Interviewer: The target is flavin reductase from Micromonospora: MIARPRPHLPMRPAWLCRNCAAPWPCGPAQLALAAEFYGHSIALAFYLAASMQEAIDDAYGLGLCPDLPALHARFLGWLSLARRSHR

The starting nanobody, numbered sequentially along its chain, is: QVQLVESGGGLVQAGDSLTLSCAASGRTFSTRSLGWFRQHPGKEREFVASILRRIDATYYADSVKGRFTISRDDVKNMVYLQMNSLKPEDTAVYYCAASDGPLPGLRAEKVDYWGQGTQVTVSS

Backbone model:
């Protein structure tokens, strides 16, 4: 029996994609989220902000000093580009 | 990796209230969307309600809005469906459902884990 491919979801605490091992949200994850949350952009923004907070907490749990501007750009920065394409 | 077991179904009269419970076990922290579907005799499962974990955004089928409320308790690994003002057309087998992915709403083809179902019967 062939197992169904895993979606591009994060693996904590490293926050790498379970499928492609790139930092989450990876390109395919961004595409999937944009498609799934079409018409629900505010919910997507809140979900990604909550995910970013989880990543910050995980980094502190690992003894790291997270780069907050970089995490903000990584988790949320692509949303403004997606919003521009809908004008 | 996640097992879901429903409870709380039964026979009630129209206008009554009933609370369904869903106990989750296994790797429950990995799921991002939780919800309820129902199946009327001879029909496909239809969406009832869902909750997007972490932000608690809730989504309801039009037929249950204002009457049903979904909630969750992460400490107990429980999902609840409070059903008020029940009607005979709410008679169905109710299924707890979960998806690993975050979804606004929950679609049957995206569900990763199903419960075995609990019967709700609403008499006139």
């Amino acid at each position: 029996m062939i197992a169904r491919p895993r979606p591009h979801l994060p693996m904590r605490p490293a926050w790498l994609c379970r499928n492609c091992a790139a930092p989450w949200p990876c390109g395919p994850a961004q595409l999937a989220l944009a498609a799934e949350f079409y018409g629900h952009s505010i919910a997507l923004a809140f979900y990604l902000a909550a995910s970013m907070q989880e990543a910050i907490d995980d980094a502190y749990g690992l003894g790291l000093c997270p780069d907050l501007p970089a995490l903000h750009a990584r988790f949320l920065g692509w949303l403004s580009l997606a919003r521009r394409s809908h004008r | 990796q996640v097992q879901l077991v429903e409870s709380g179904g039964g026979l009630v009269q129209a206008g009554d209230s009933l609370t369904l419970s869903c106990a989750a076990s296994g790797r429950t922290f990995s799921t991002r969307s939780l919800g309820w579907f129902r199946q009327h005799p001879g029909k496909e499962r239809e969406f009832v309600a869902s909750i997007l974990r972490r932000i608690d955004a809730t989504y309801y089928a039009d037929s249950v809005k204002g009457r049903f409320t979904i909630s969750r308790d992460d400490v107990k690994n429980m999902v609840y469906l409070q059903m008020n003002s029940l009607k005979p057309e709410d008679t169905a087998v109710y299924y707890c459902a979960a998806s690993d992915g975050p979804l606004p709403g929950l679609r049957a083809e995206k569900v990763d884990y199903w419960g075995q179902g609990t019967q709700v019967t609403v008499s006139s």

Designer: All the structures and binding effects discussed here are computed, and none is measured.

Interviewer: The first round changes the binder with S33I in CDR1, plus L103F and P104R in CDR3. What happens?

Designer: Predicted affinity decreases. In the starting design, L103 rests against target E36, and P104 against target E36, F37 and H40, while S33 has no consistent partner. The variant has no reliable pose, so its contacts are unknown and no single swap can be blamed.

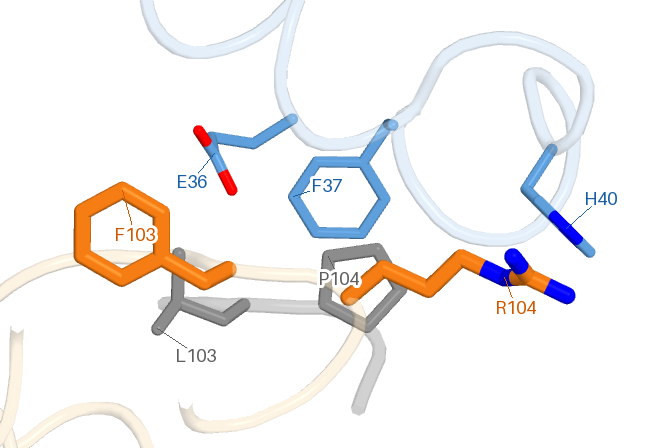
P104R and L103F near target E36, F37 and H40, with old side chains in gray, new ones in orange and target residues in blue. The close-ups each come from a single predicted structure, whose polar contacts are dashed; the text goes by what most predictions agree on, which may be fewer bonds.

Interviewer: What about K110D, in CDR3?

Designer: It is inferior to the start by the score. K110 only grazes target E36, and the variant cannot be placed with confidence. Putting a negative charge near that glutamate may cause repulsion.

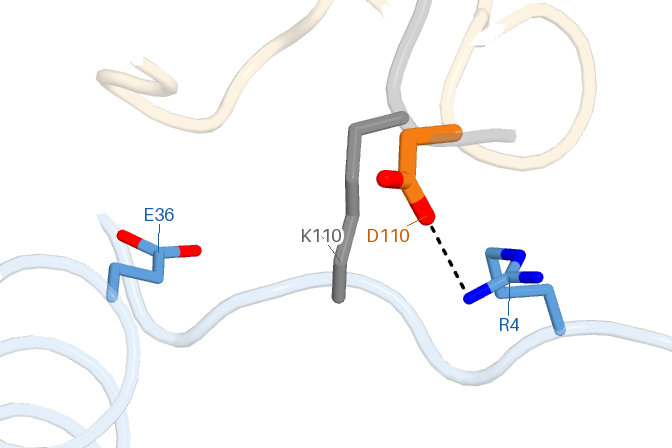
K110D with target R4 and E36.

Interviewer: How does R54Y in CDR2 fare together with L103V and P104S?

Designer: The combination is expected to reduce affinity. Binder R54 originally forms a salt bridge with target E54, which happens to share its number. Tyrosine lacks the charge for that, and the smaller valine and serine might cover less of the patch around target E36. The new pose is too uncertain to separate these possibilities.

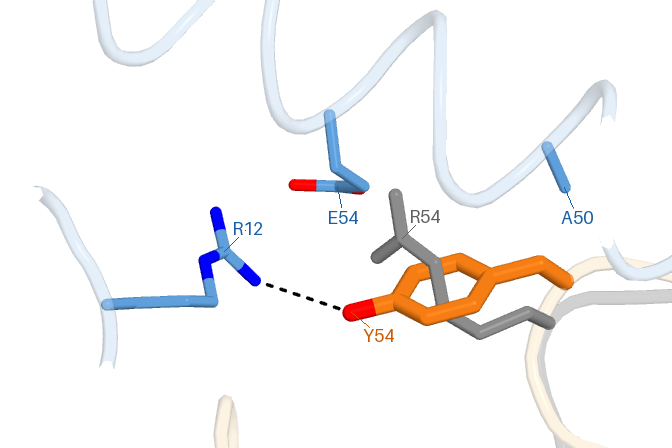
Binder R54Y with target R12, A50 and E54.

Interviewer: And I55F by itself, in CDR2?

Designer: It is computed to be unfavorable. I55 lies against the target's aromatic F46 and Y47. Phenylalanine is hydrophobic too, but its larger, rigid ring may fit that space poorly. No dependable pose emerges to confirm this.

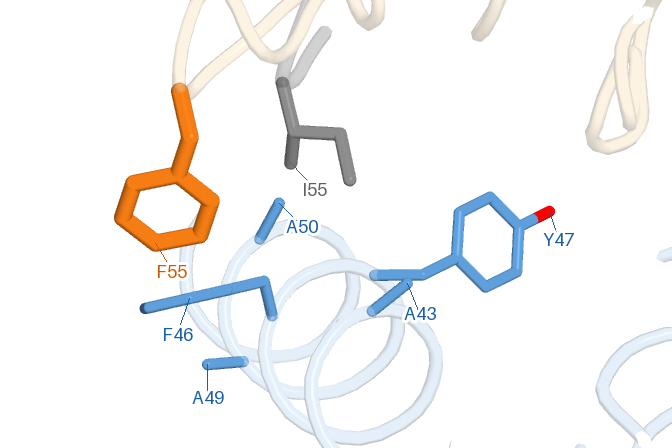
I55F with target A43, F46, Y47, A49 and A50.

Interviewer: What does L103G do?

Designer: It is predicted to destabilize the complex. Glycine removes the side chain that meets target E36 and gives the backbone more freedom. Either could matter, though the variant's placement is unresolved.

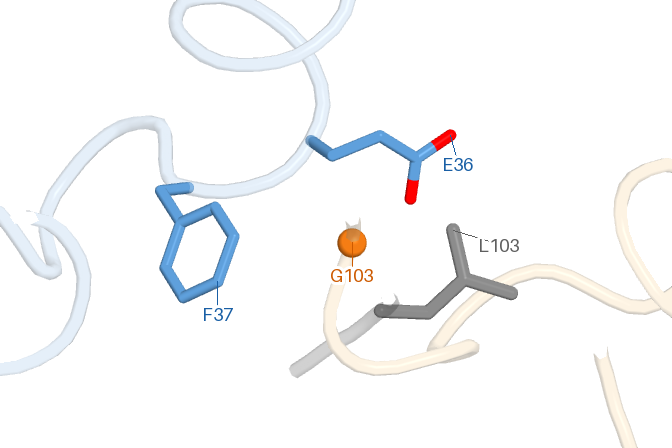
L103G with target E36 and F37.

Interviewer: How about D100Y, also in CDR3?

Designer: Predicted affinity decreases. D100 makes only glancing contact with target L9. A tyrosine could in principle lie against a leucine, but no trustworthy pose shows that, and the contacts leave the loss unexplained.

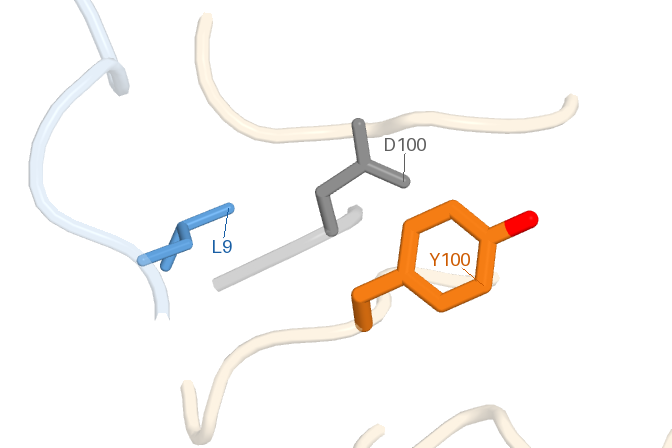
D100Y with target L9.

Interviewer: The next round combines L52F and I55F in CDR2 with R107E in CDR3. What is the result?

Designer: It is inferior by the score. In the start, L52 sits against target F37 and Y47, I55 meets target F46 and Y47, and R107 forms a salt bridge with target E36. Added rings might crowd the aromatic patch, and the charge reversal would be expected to break the bridge. Without a settled pose, both remain inferences.

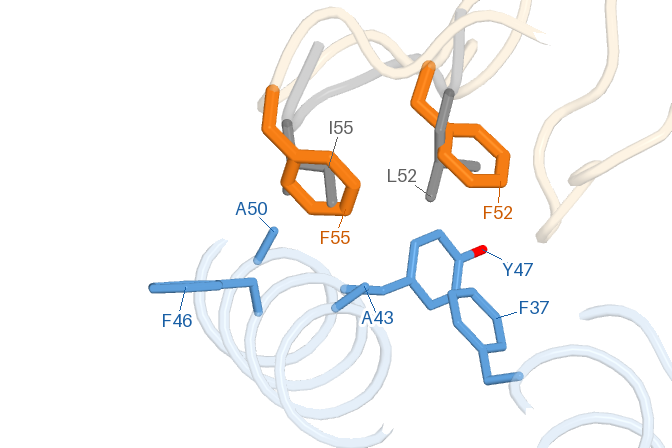
I55F and L52F with target F37, A43, F46, Y47 and A50.

Interviewer: What comes of S30K, in CDR1?

Designer: It is expected to reduce affinity. S30 has no lasting contact with the target, and the lysine variant has no clear binding position, so the contacts offer no explanation.

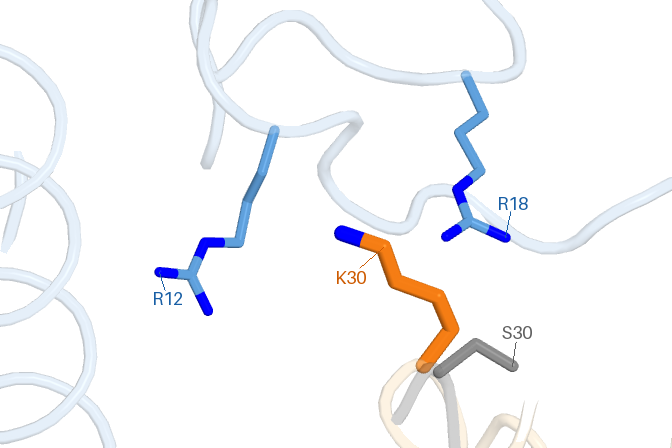
S30K, with the variant laid onto the earlier design's pose, alongside target R12 and R18.

Interviewer: And V111P, in CDR3?

Designer: That swap is computed to be unfavorable, so the starting design remains the current lead. V111 does not steadily engage the target, and the variant's pose is uncertain. Proline restricts the backbone and could alter the loop's shape, but that is conjecture.

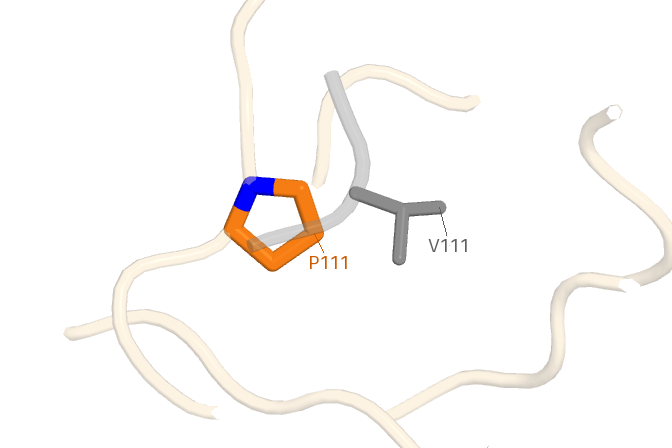
V111P, with no target residue near enough to be drawn.

Interviewer: What happens with L52I, R54L and D100E together?

Designer: Predicted affinity increases greatly, and this becomes the current lead. I52 keeps the contacts with target F37 and Y47. Binder L54 gives up the salt bridge to target E54 but still lies against that residue, and now also meets target Y47 and A50, a surface suited to a nonpolar side chain. Where D100 only brushed target L9, E100 forms a salt bridge with target R18, plausibly because glutamate reaches one carbon farther. The swaps arrive together, so the credit cannot be divided.

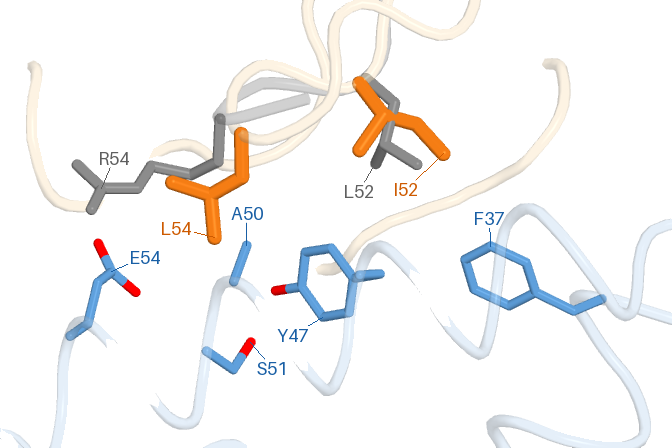
Binder R54L and L52I with target F37, Y47, A50, S51 and E54.

Interviewer: On that background, what does P104I do?

Designer: It is superior by the score and is carried forward. I104 retains proline's packing against target E36, F37 and H40 and adds a backbone hydrogen bond to E36. Proline has no backbone NH to donate, so isoleucine may help by supplying one while keeping a nonpolar side chain there.

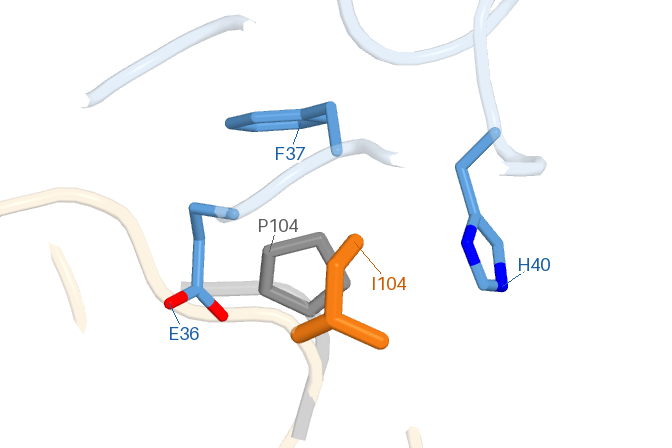
P104I with target E36, F37 and H40.

Interviewer: How does the round with L54R, E100V and I104R turn out?

Designer: It is predicted to destabilize the complex severely, so the current lead stands. Valine cannot keep the salt bridge to target R18, and the arginines put charge where L54 meets target Y47 and A50 and where I104 meets target F37 and H40. Any of these could contribute, and the variant has no credible pose to inspect.

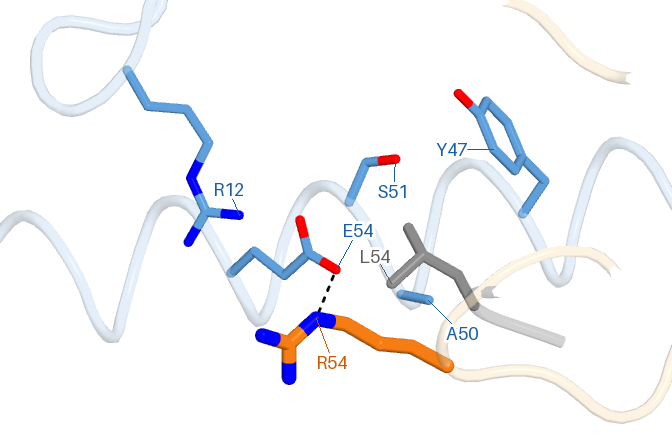
Binder L54R with target R12, Y47, A50, S51 and E54.

Interviewer: What about L54D and I55L in CDR2, with P102F in CDR3?

Designer: That set is far inferior by the score and is dropped. In the current lead, I55 contacts target A43, F46 and Y47, and P102 nestles against target F37 and Y47. Reshaping them may spoil the fit, while aspartate in place of binder L54 could lose packing and repel target E54. With no reliable placement, the cause stays open.

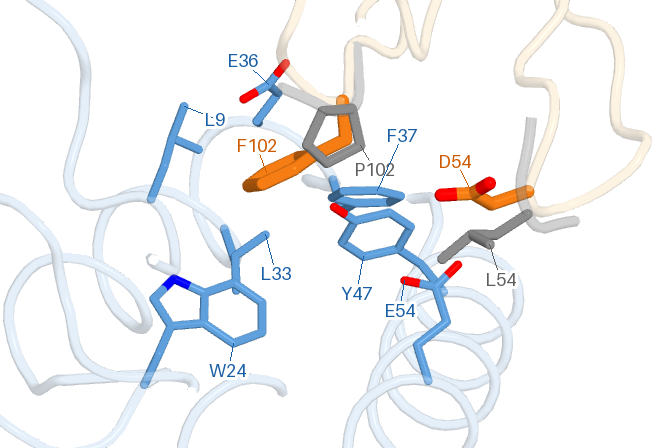
Binder P102F and L54D with target L9, W24, L33, E36, F37, Y47 and E54.

Interviewer: And G101V, in CDR3?

Designer: It is expected to enhance affinity, and it joins the current lead. G101 scarcely reached target L9, whereas V101 packs against target P7, and the neighboring binder E100 now rests on L9. Valine probably helps by covering this nonpolar part of a target loop, and it may also steady CDR3.

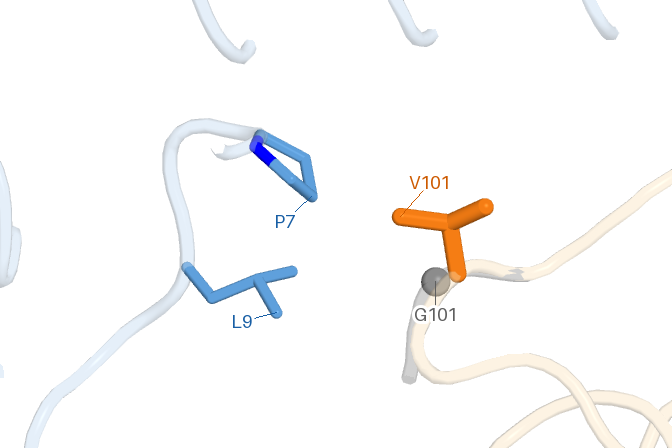
G101V with target P7 and L9.

Interviewer: What is the effect of L103F, I104P and A108P, all in CDR3?

Designer: Predicted affinity decreases sharply, and none is kept. F103 still lies against target E36, but P104 loses both the hydrogen bond and the packing with E36, retaining target F37 and H40. Binder R107 loses its salt bridge to E36, and binder K110 forms one instead, apparently without making up the difference. Position 108 has no stable target contact before or after.

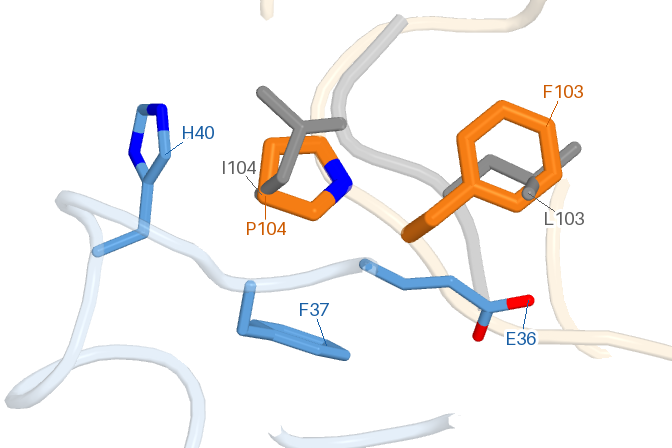
I104P and L103F with target E36, F37 and H40.

Interviewer: And L103F alone?

Designer: It is computed to be strongly unfavorable against the current lead. Leucine packed against target E36, whereas phenylalanine hardly reaches it. Binder I104 also loses its packing on E36, and the salt bridge from binder R107 disappears. This swap is therefore enough for a large predicted loss, perhaps because the ring disturbs how the surrounding loop meets the glutamate.

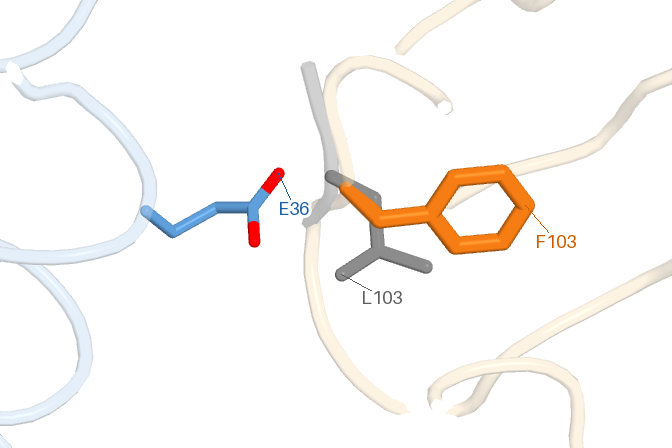
L103F with target E36.

Interviewer: Which design comes out best overall?

Designer: The one carrying L52I, R54L, D100E, G101V and P104I. It is far superior to the start by the score, and its interface is predicted with confidence. Its sequence is: QVQLVESGGGLVQAGDSLTLSCAASGRTFSTRSLGWFRQHPGKEREFVASIIRLIDATYYADSVKGRFTISRDDVKNMVYLQMNSLKPEDTAVYYCAASEVPLIGLRAEKVDYWGQGTQVTVSS

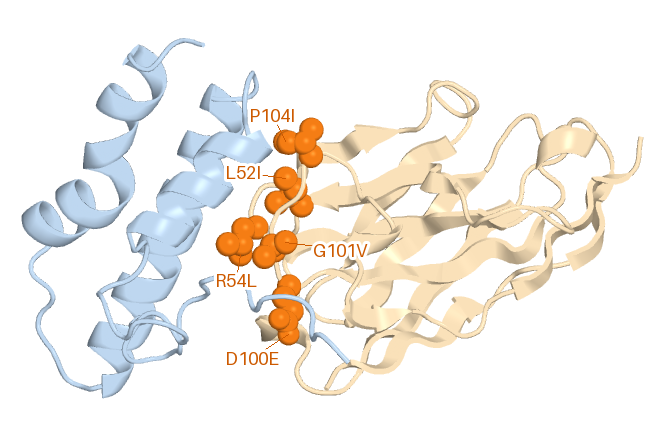
The whole final complex, with the target in pale blue, the binder in pale orange and the side chains that differ from the start as orange spheres.

Interviewer: What does this target want from a binder?

Designer: The predictions favor aliphatic side chains against the target's helices. Binder I52, L54, I55 and P102 gather around target Y47 and between them also cover L33, F37, A43, F46 and A50. Around target E36, they favor leucine at binder position 103 and, at 104, a nonpolar residue whose backbone can donate a hydrogen bond, as isoleucine's can. Valine at 101 adds packing on target P7. Of the retained swaps, only P104I and G101V show their predicted benefit individually.

Complementary charges complete the modelled interface. Binder R32 pairs with target E54 and hydrogen-bonds to target Y47, despite the like charge of target R12 nearby. Binder E100 pairs with target R18, binder R107 with target E36, and binder D112 with target R4.

The predictions disfavor phenylalanine at binder positions 55 and 103, glycine at 103, tyrosine at 100 and aspartate at 110. Lysine at 30 and proline at 111 also fare worse, though the residues they replace make no steady contact. Charged residues at 54, arginine at 104 and charge reversal at 107 look best avoided too, although that evidence comes only from combined swaps.